Designing a minibinder against a DUF4373 domain-containing protein from Pseudomonadota

Target sequence: MDEYNKNRKDIHILNGKLFYNIEIFGDYLAQREKYKSHKGLDAVHFYLVCKYGWLPSVARSLSFDDLNFLLAEEMHGWTLPPEAR

Starting binder sequence: SLKSIDELIEMAESLLKFLDESAAKDEANAKTPAEKKEARERAPRIAEDKDDLYIILNHLESYKAGVIPYVDKAFIQQVLYRYKPYVIFQFSN

The two are predicted to dock like this:
């Protein structure tokens, strides 16, 4: 694999890993908040709807950048559980 | 609000330094069995964070060196801001 392709492959893998972290954090939120019908990204959206009083369409339209910004403080010090590694 | 390439490199390097210091602190200061267990659990997490930061740093340096023609600065900046609370405390006067 040449240097150019390795570089862009690594960035795509990193982006996917960080999005996966958001989904697993949603599972953590579902457990913490005792959601019965929400997991993963859906739980993240539902949490933000409840917290800020947004319409669900607003929460579902948030970019990956917006989600990271909004969750940064709560995810501080949080790490993937062993079963999700 | 979008940082320059050099500022993003500086952020990544500062975060790497902070993680190295955190690992060294864990090794030096863990005394009780509970503290030692926590340090052992943090070590692989620190290693993963460092791997991510080295990928980012190599990406930014590759752009400066002309190896790659494009960098998504907004994406890189948002990834680095995930670690921002650590950096803020390091840069306090």
């Amino acid at each position: 694999m040449d240097e150019y392709n390795k570089n862009r492959k690594d960035i795509h893998i990193l982006n996917g890993k960080l999005f996966y972290n958001i989904e697993i954090f949603g599972d953590y939120l579902a457990q913490r908040e005792k959601y019965k019908s929400h997991k993963g990204l859906d739980a993240v959206h539902f949490y933000l709807v409840c917290k800020y009083g947004w319409l669900p369409s607003v929460a579902r339209s948030l970019s990956f950048d917006d989600l990271n910004f909004l969750l940064a403080e709560e995810m501080h010090g949080w790490t993937l559980p062993p079963e999700a590694r | 609000s979008l940082k320059s390439i050099d500022e993003l490199i500086e952020m990544a390097e500062s975060l790497l330094k902070f993680l190295d210091e955190s690992a060294a602190k864990d090794e030096a200061n863990a005394k009780t069995p509970a503290e030692k267990k926590e340090a052992r659990e943090r070590a692989p997490r620190i290693a993963e964070d460092k791997d991510d930061l080295y990928i980012i740093l190599n990406h930014l340096e590759s752009y400066k060196a002309g190896v790659i023609p494009y960098v998504d600065k907004a994406f890189i900046q948002q990834v680095l801001y995930r670690y921002k609370p650590y950096v803020i405390f390091q840069f306090s006067n």

All structures and outcomes here were computed by a structure prediction model, not measured, and real binding may differ.

1. The D52W mutant scored below the starting design, which remained the running best. Asp52, in the binder's second helix, had lain against target Leu14 and formed a salt bridge with target Lys17. With tryptophan there, the binder could not be placed reliably. Losing the charge pair and adding a bulky ring may both have contributed.

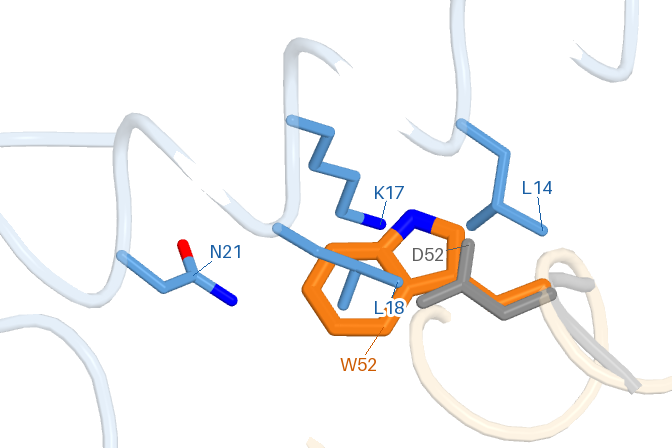
D52W near target Leu14, Lys17, Leu18 and Asn21, with the old side chain in gray, the new one in orange and target residues in blue. Each close-up shows one of several predicted models, with close polar atoms joined by dashes; the text counts only contacts that most of the models share.

2. F75N gave a poorer predicted binder and was dropped. Phe75, in the binder's third helix, had rested on target Asn15, whereas the mutant's position on the target was uncertain. A small polar amide probably could not replace the broad packing surface of the ring.

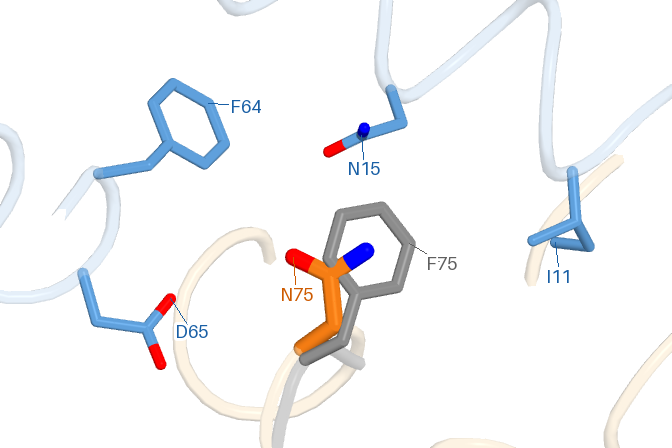
F75N with target Ile11, Asn15, Phe64 and Asp65.

3. With E61Q, the mutant scored level with the running best and was not kept. Neither glutamate nor glutamine at this second-helix position made lasting contact with the target, so removing the charge presumably had little to act on.

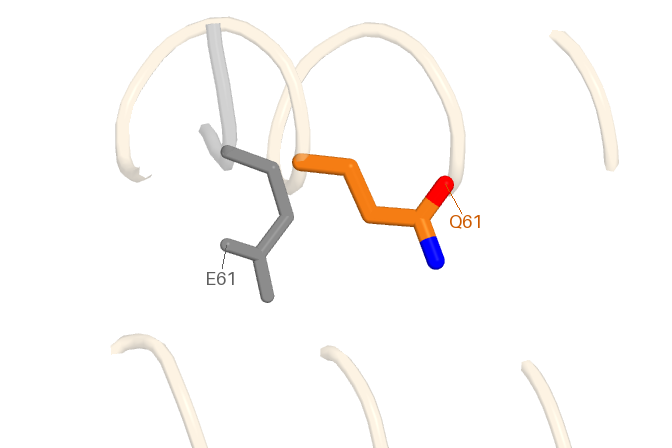
E61Q, with no target residue near enough to be drawn.

4. R45H left the prediction about the same and was set aside. Arg45, in the binder's second helix, had hydrogen-bonded to target Thr79 and packed against it and target Arg85, bringing like charges close together. Histidine may have eased that repulsion while giving up useful contacts, but the mutant had no dependable pose to support this reading.

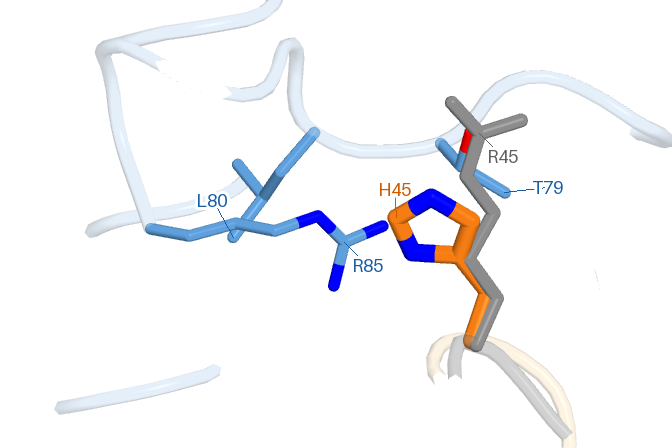
R45H beside target Thr79, Leu80 and Arg85.

5. The double mutant S62E and Y86G scored below the running best and was discarded. Binder Ser62, in the second helix, had hydrogen-bonded to target Asn7, and binder Tyr86, in the third, had leaned on target His76. No clear binding arrangement emerged for the mutant. Glutamate is longer than serine and charged, while glycine removes a side chain and tends to destabilize helices, so either substitution could have been responsible.

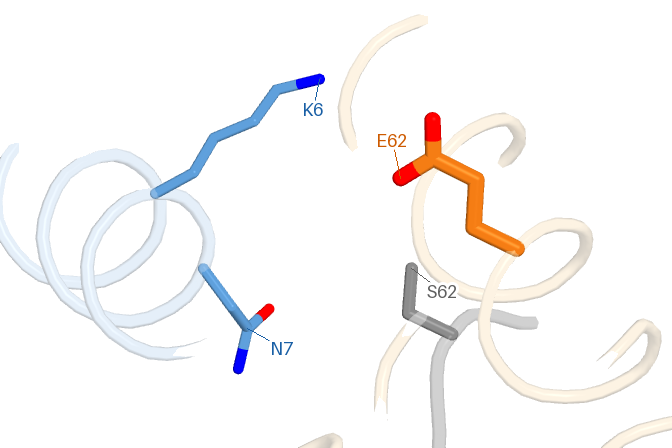
S62E next to target Lys6 and Asn7.

6. I55W made a poorer predicted binder, and the running best stood. Ile55, in the binder's second helix, had packed against Asp10 on a target helix. The model could not settle on a placement for the mutant, perhaps because an indole ring was too large for the space between the helices.

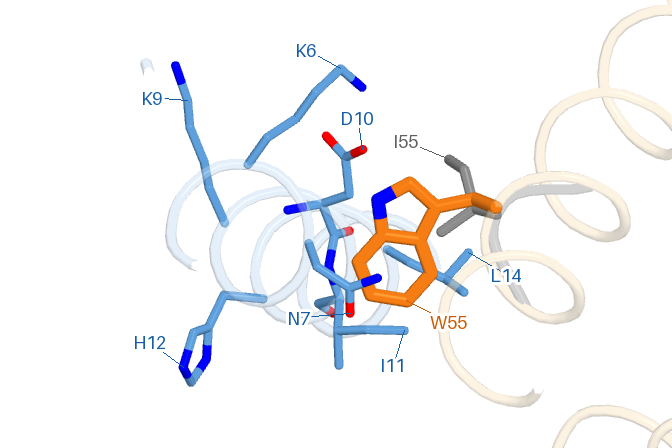
I55W among target residues including Asn7, Asp10, Ile11 and Leu14.

7. The Q78S mutant scored about even with the running best and was not adopted. Gln78, in the binder's third helix, had touched target Asp65. Serine kept that contact and added a hydrogen bond to the same residue. An extra hydrogen bond need not help, since polar groups must give up bonds to water to form it.

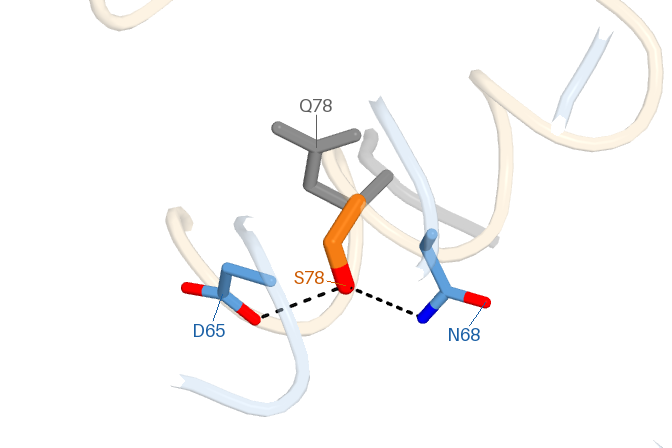
Q78S with target Asp65 and Asn68.

8. H59M scored below the running best and was dropped. His59, in the binder's second helix, had hydrogen-bonded to target Asn7 and packed against both it and target Ile11. The mutant's pose was unreliable. Methionine offers nonpolar surface but neither a flat ring nor comparable hydrogen bonding, and the site may have depended on one or both.

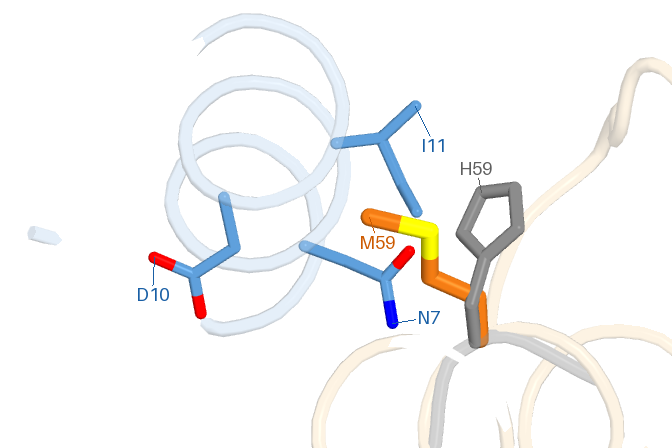
H59M facing target Asn7, Asp10 and Ile11.

9. R45W produced a better predicted binder and became the running best. Where arginine had bonded to target Thr79 and crowded the positive charge of target Arg85, tryptophan packed against target Pro82 and Arg85. Elsewhere, binder Phe75 reached target Leu14, and binder Tyr81 hydrogen-bonded to target Glu73 and lay against target His76. Because histidine had brought no gain, removing the charge was probably not enough. The large aromatic face, which suits both proline and arginine, seems to have mattered.

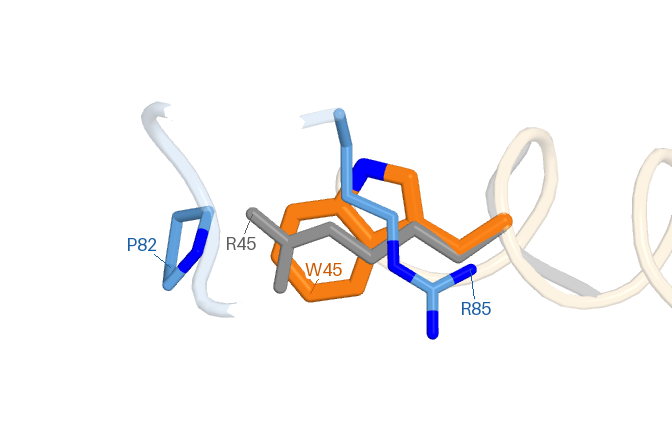
R45W with target Pro82 and Arg85.

10. Y86F scored much the same as the running best and was not retained. In the pose adopted with Trp45, binder Tyr86 no longer held any steady contact with the target, and phenylalanine made none either. The hydroxyl group appeared dispensable in this arrangement.

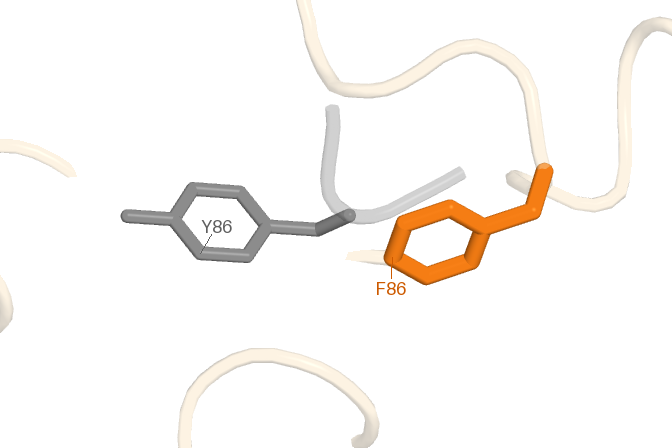
Y86F, with no target residue within drawing range.

11. The W45L mutant scored far below the running best, so tryptophan stayed. Binder Trp45 had covered target Pro82 and Arg85, but with leucine the complex lost any well-defined pose. Taken with the histidine result, this suggested that neither nonpolar character nor a small ring could stand in for the broad indole.

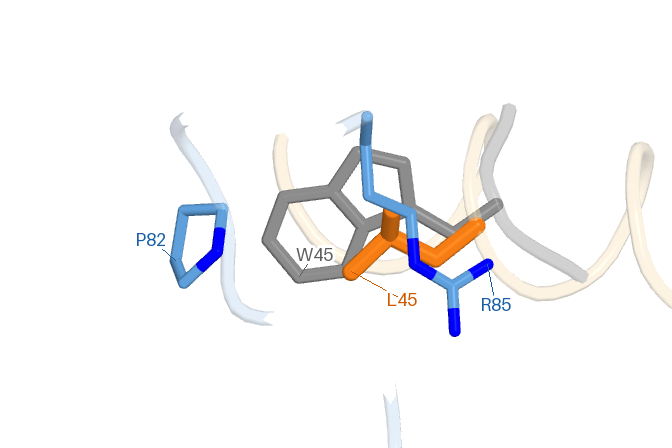
W45L beside target Pro82 and Arg85.

12. I88A made no real difference to the prediction and was not carried forward. Ile88, in the binder's third helix, had packed against His76 in a target loop, and alanine lost that contact. Binder Asp72 also came near the like charge of target Asp65. Neither change appeared to count for much.

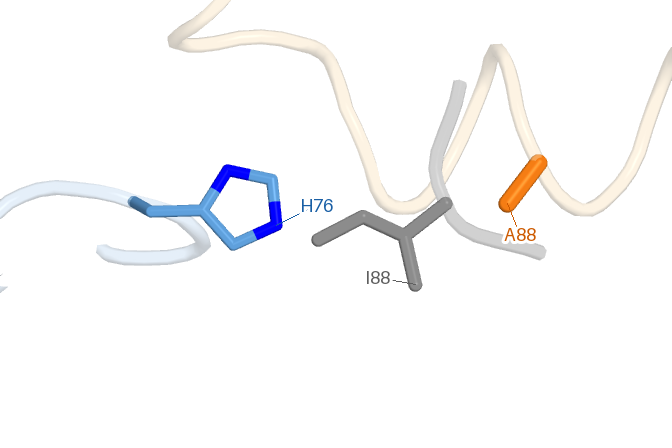
I88A near target His76.

13. F89A scored above the running best and replaced it, joining R45W. Phe89, near the end of the binder's third helix, had made no consistent target contact, whereas alanine sat against target Gly77. Binder Tyr86 now touched target Thr79, and binder Gln90 hydrogen-bonded to target Arg85. The contacts that Phe75 and Tyr81 had gained with R45W disappeared. Trimming the ring plausibly let this end of the helix approach the target's loop.

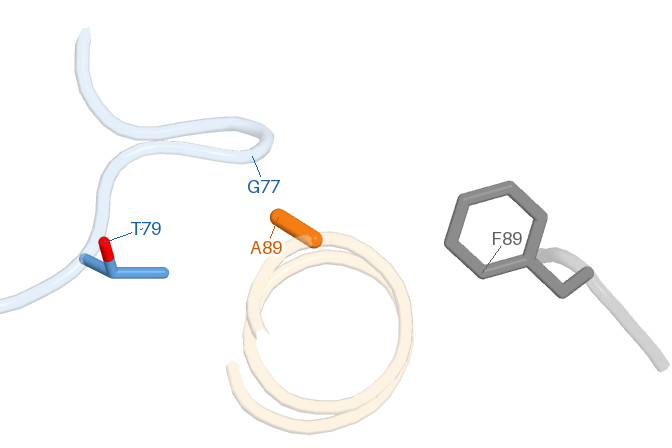
F89A with target Gly77 and Thr79.

14. P85V yielded a better predicted binder and was carried forward as the running best. Pro85, within the binder's third helix, had touched target His76. The pose shifted, and valine packed instead against Asn68 and Ala72 on a target helix. Binder His59 gained packing on target Tyr4 and Asn7, and binder Phe75 on target Ile11. Binder His59 and Ser62 lost their hydrogen bonds to target Asn7, and binder Val67 left target Glu3. Proline lacks the backbone NH needed for helical hydrogen bonding, so valine may have allowed a more regular helix as well as supplying a compact nonpolar contact.

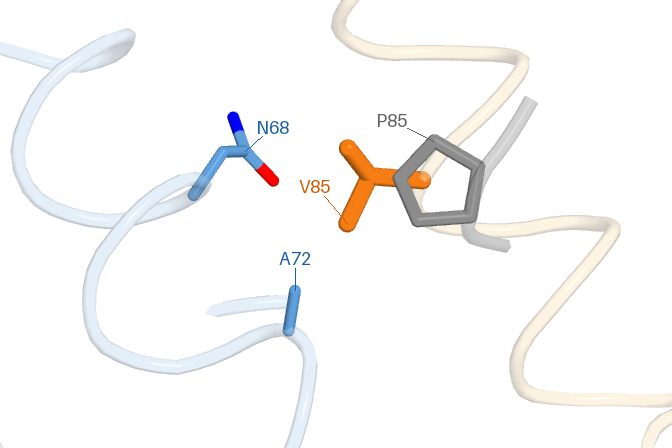
P85V against target Asn68 and Ala72.

15. Together, D49E and R82A scored above the running best, and both were kept. In the binder's second helix, Asp49 had lacked a stable partner, while the longer glutamate formed a salt bridge with target Lys17. In the third helix, Arg82 had by now hydrogen-bonded to target Asn15, packed on target Phe64 and paired with target Asp65. Alanine gave up the polar interactions and nestled against target Leu18 and Phe64. Binder Trp45 moved from target Pro82 to Thr79, and binder Gln78 and Tyr81 reached target Phe64 and Asn68, respectively. A backbone hydrogen bond between binder Ala89 and target Gly77 was lost, as was the contact of binder Ser92 with target His76. The new charge pair and closer nonpolar packing were both plausible causes, but their effects could not be separated.

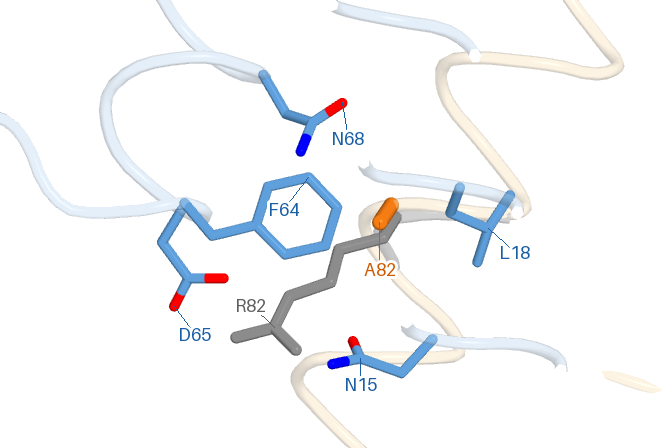
R82A amid target Asn15, Leu18, Phe64, Asp65 and Asn68.

16. A82Q gave a far poorer predicted binder and was rejected. Glutamine still touched target Phe64 and added a hydrogen bond to target Asp65, but lost alanine's contact with target Leu18. Binder Gln78 also came away from target Phe64, and binder Tyr81 and Val85 from target Asn68. The longer side chain probably propped the helices apart, costing more than the hydrogen bond repaid.

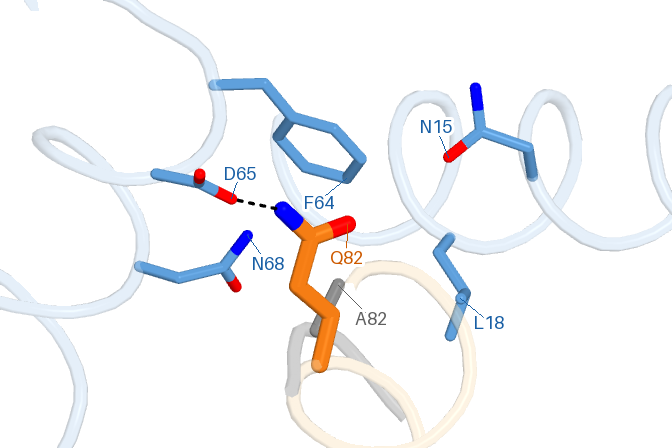
A82Q surrounded by target Asn15, Leu18, Phe64, Asp65 and Asn68.

17. The F91Y mutant scored on a par with the running best and was left aside. Phe91, late in the binder's third helix, had no persistent target contact, and tyrosine only grazed target Arg85. Binder Glu49 switched its salt bridge from target Lys17 to Arg85, which also hydrogen-bonded to binder Tyr86. Binder Trp45 traded target Thr79 for Pro82, and binder Gln90 lost its packing on target Trp78. These exchanges seemed roughly to cancel.

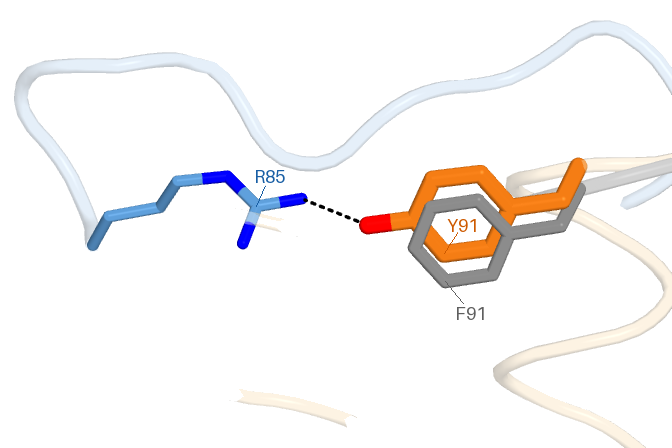
F91Y near target Arg85.

18. Y86A scored far below the running best and was not kept. By this stage binder Tyr86 packed against target Leu18, Asn21 and Leu80, bridging a helix and a loop. With alanine, no trustworthy pose remained, probably because a methyl group could not fill that space. The neutral Y86F result had come from an earlier pose and had preserved the ring, so it was no evidence that this side chain could be removed.

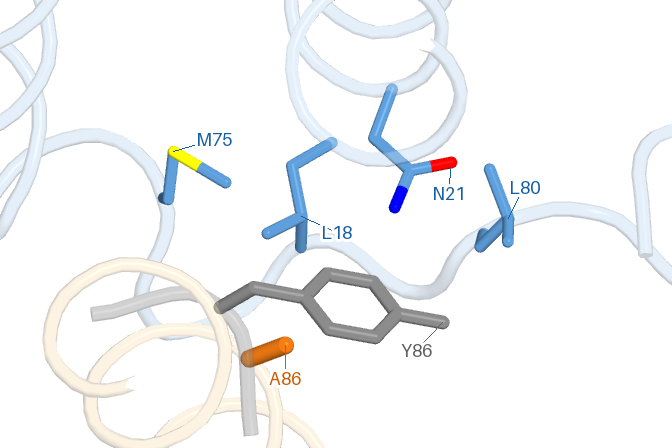
Y86A with target Leu18, Asn21, Met75 and Leu80.

The best design overall carried R45W, D49E, R82A, P85V and F89A. It scored far above the starting design, and its interface was predicted with confidence.

Final binder sequence: SLKSIDELIEMAESLLKFLDESAAKDEANAKTPAEKKEARERAPWIAEEKDDLYIILNHLESYKAGVIPYVDKAFIQQVLYAYKVYVIAQFSN

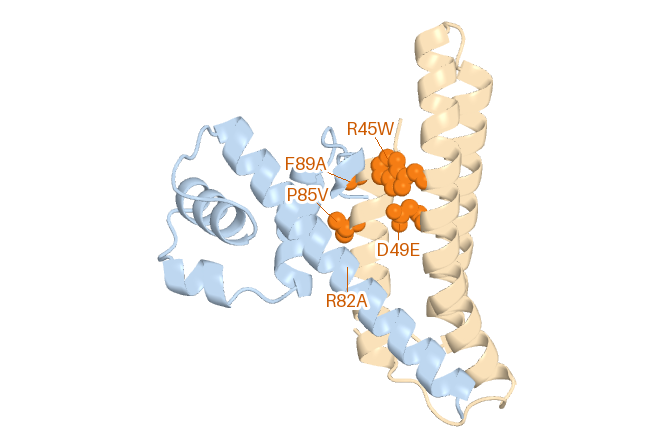
The final complex, with the target in pale blue, the binder in pale orange and the side chains that differ from the start as orange spheres.

The predictions favored a binder whose second and third helices covered the target's helical face around Ile11, Leu14 and Leu18 and reached its Trp78 to Arg85 loop. Large aromatic side chains were preferred at three binder positions: Trp45 against target Thr79, Leu80 and Arg85; Phe75 against target Ile11, His12 and Asn15; and Tyr86 against target Leu18, Asn21 and Leu80. Along the second helix, the model favored keeping the ring of His59 by target Asn7 and Ile11, the modest bulk of Ile55 by target Asp10, and the acid of Asp52 by target Lys17. Binder Glu49 also paired with that lysine, although its own contribution was never isolated. Binder Ile56 and Val79 added nonpolar packing on target Leu14 but were not varied.

Where the third helix ran close to the target, the predictions favored small nonpolar side chains: Ala82 against target Leu18 and Phe64, Val85 against target Asn68 and Ala72, and Ala89 against target Met75. They argued against tryptophan at binder positions 52 and 55, a long polar side chain at 82, proline at 85, a bulky ring at 89, and shrinking the aromatic residues at 45, 75 and 86. Adding a hydrogen bond to target Asp65 brought no predicted benefit, and side chains sized to the available space appeared to matter more.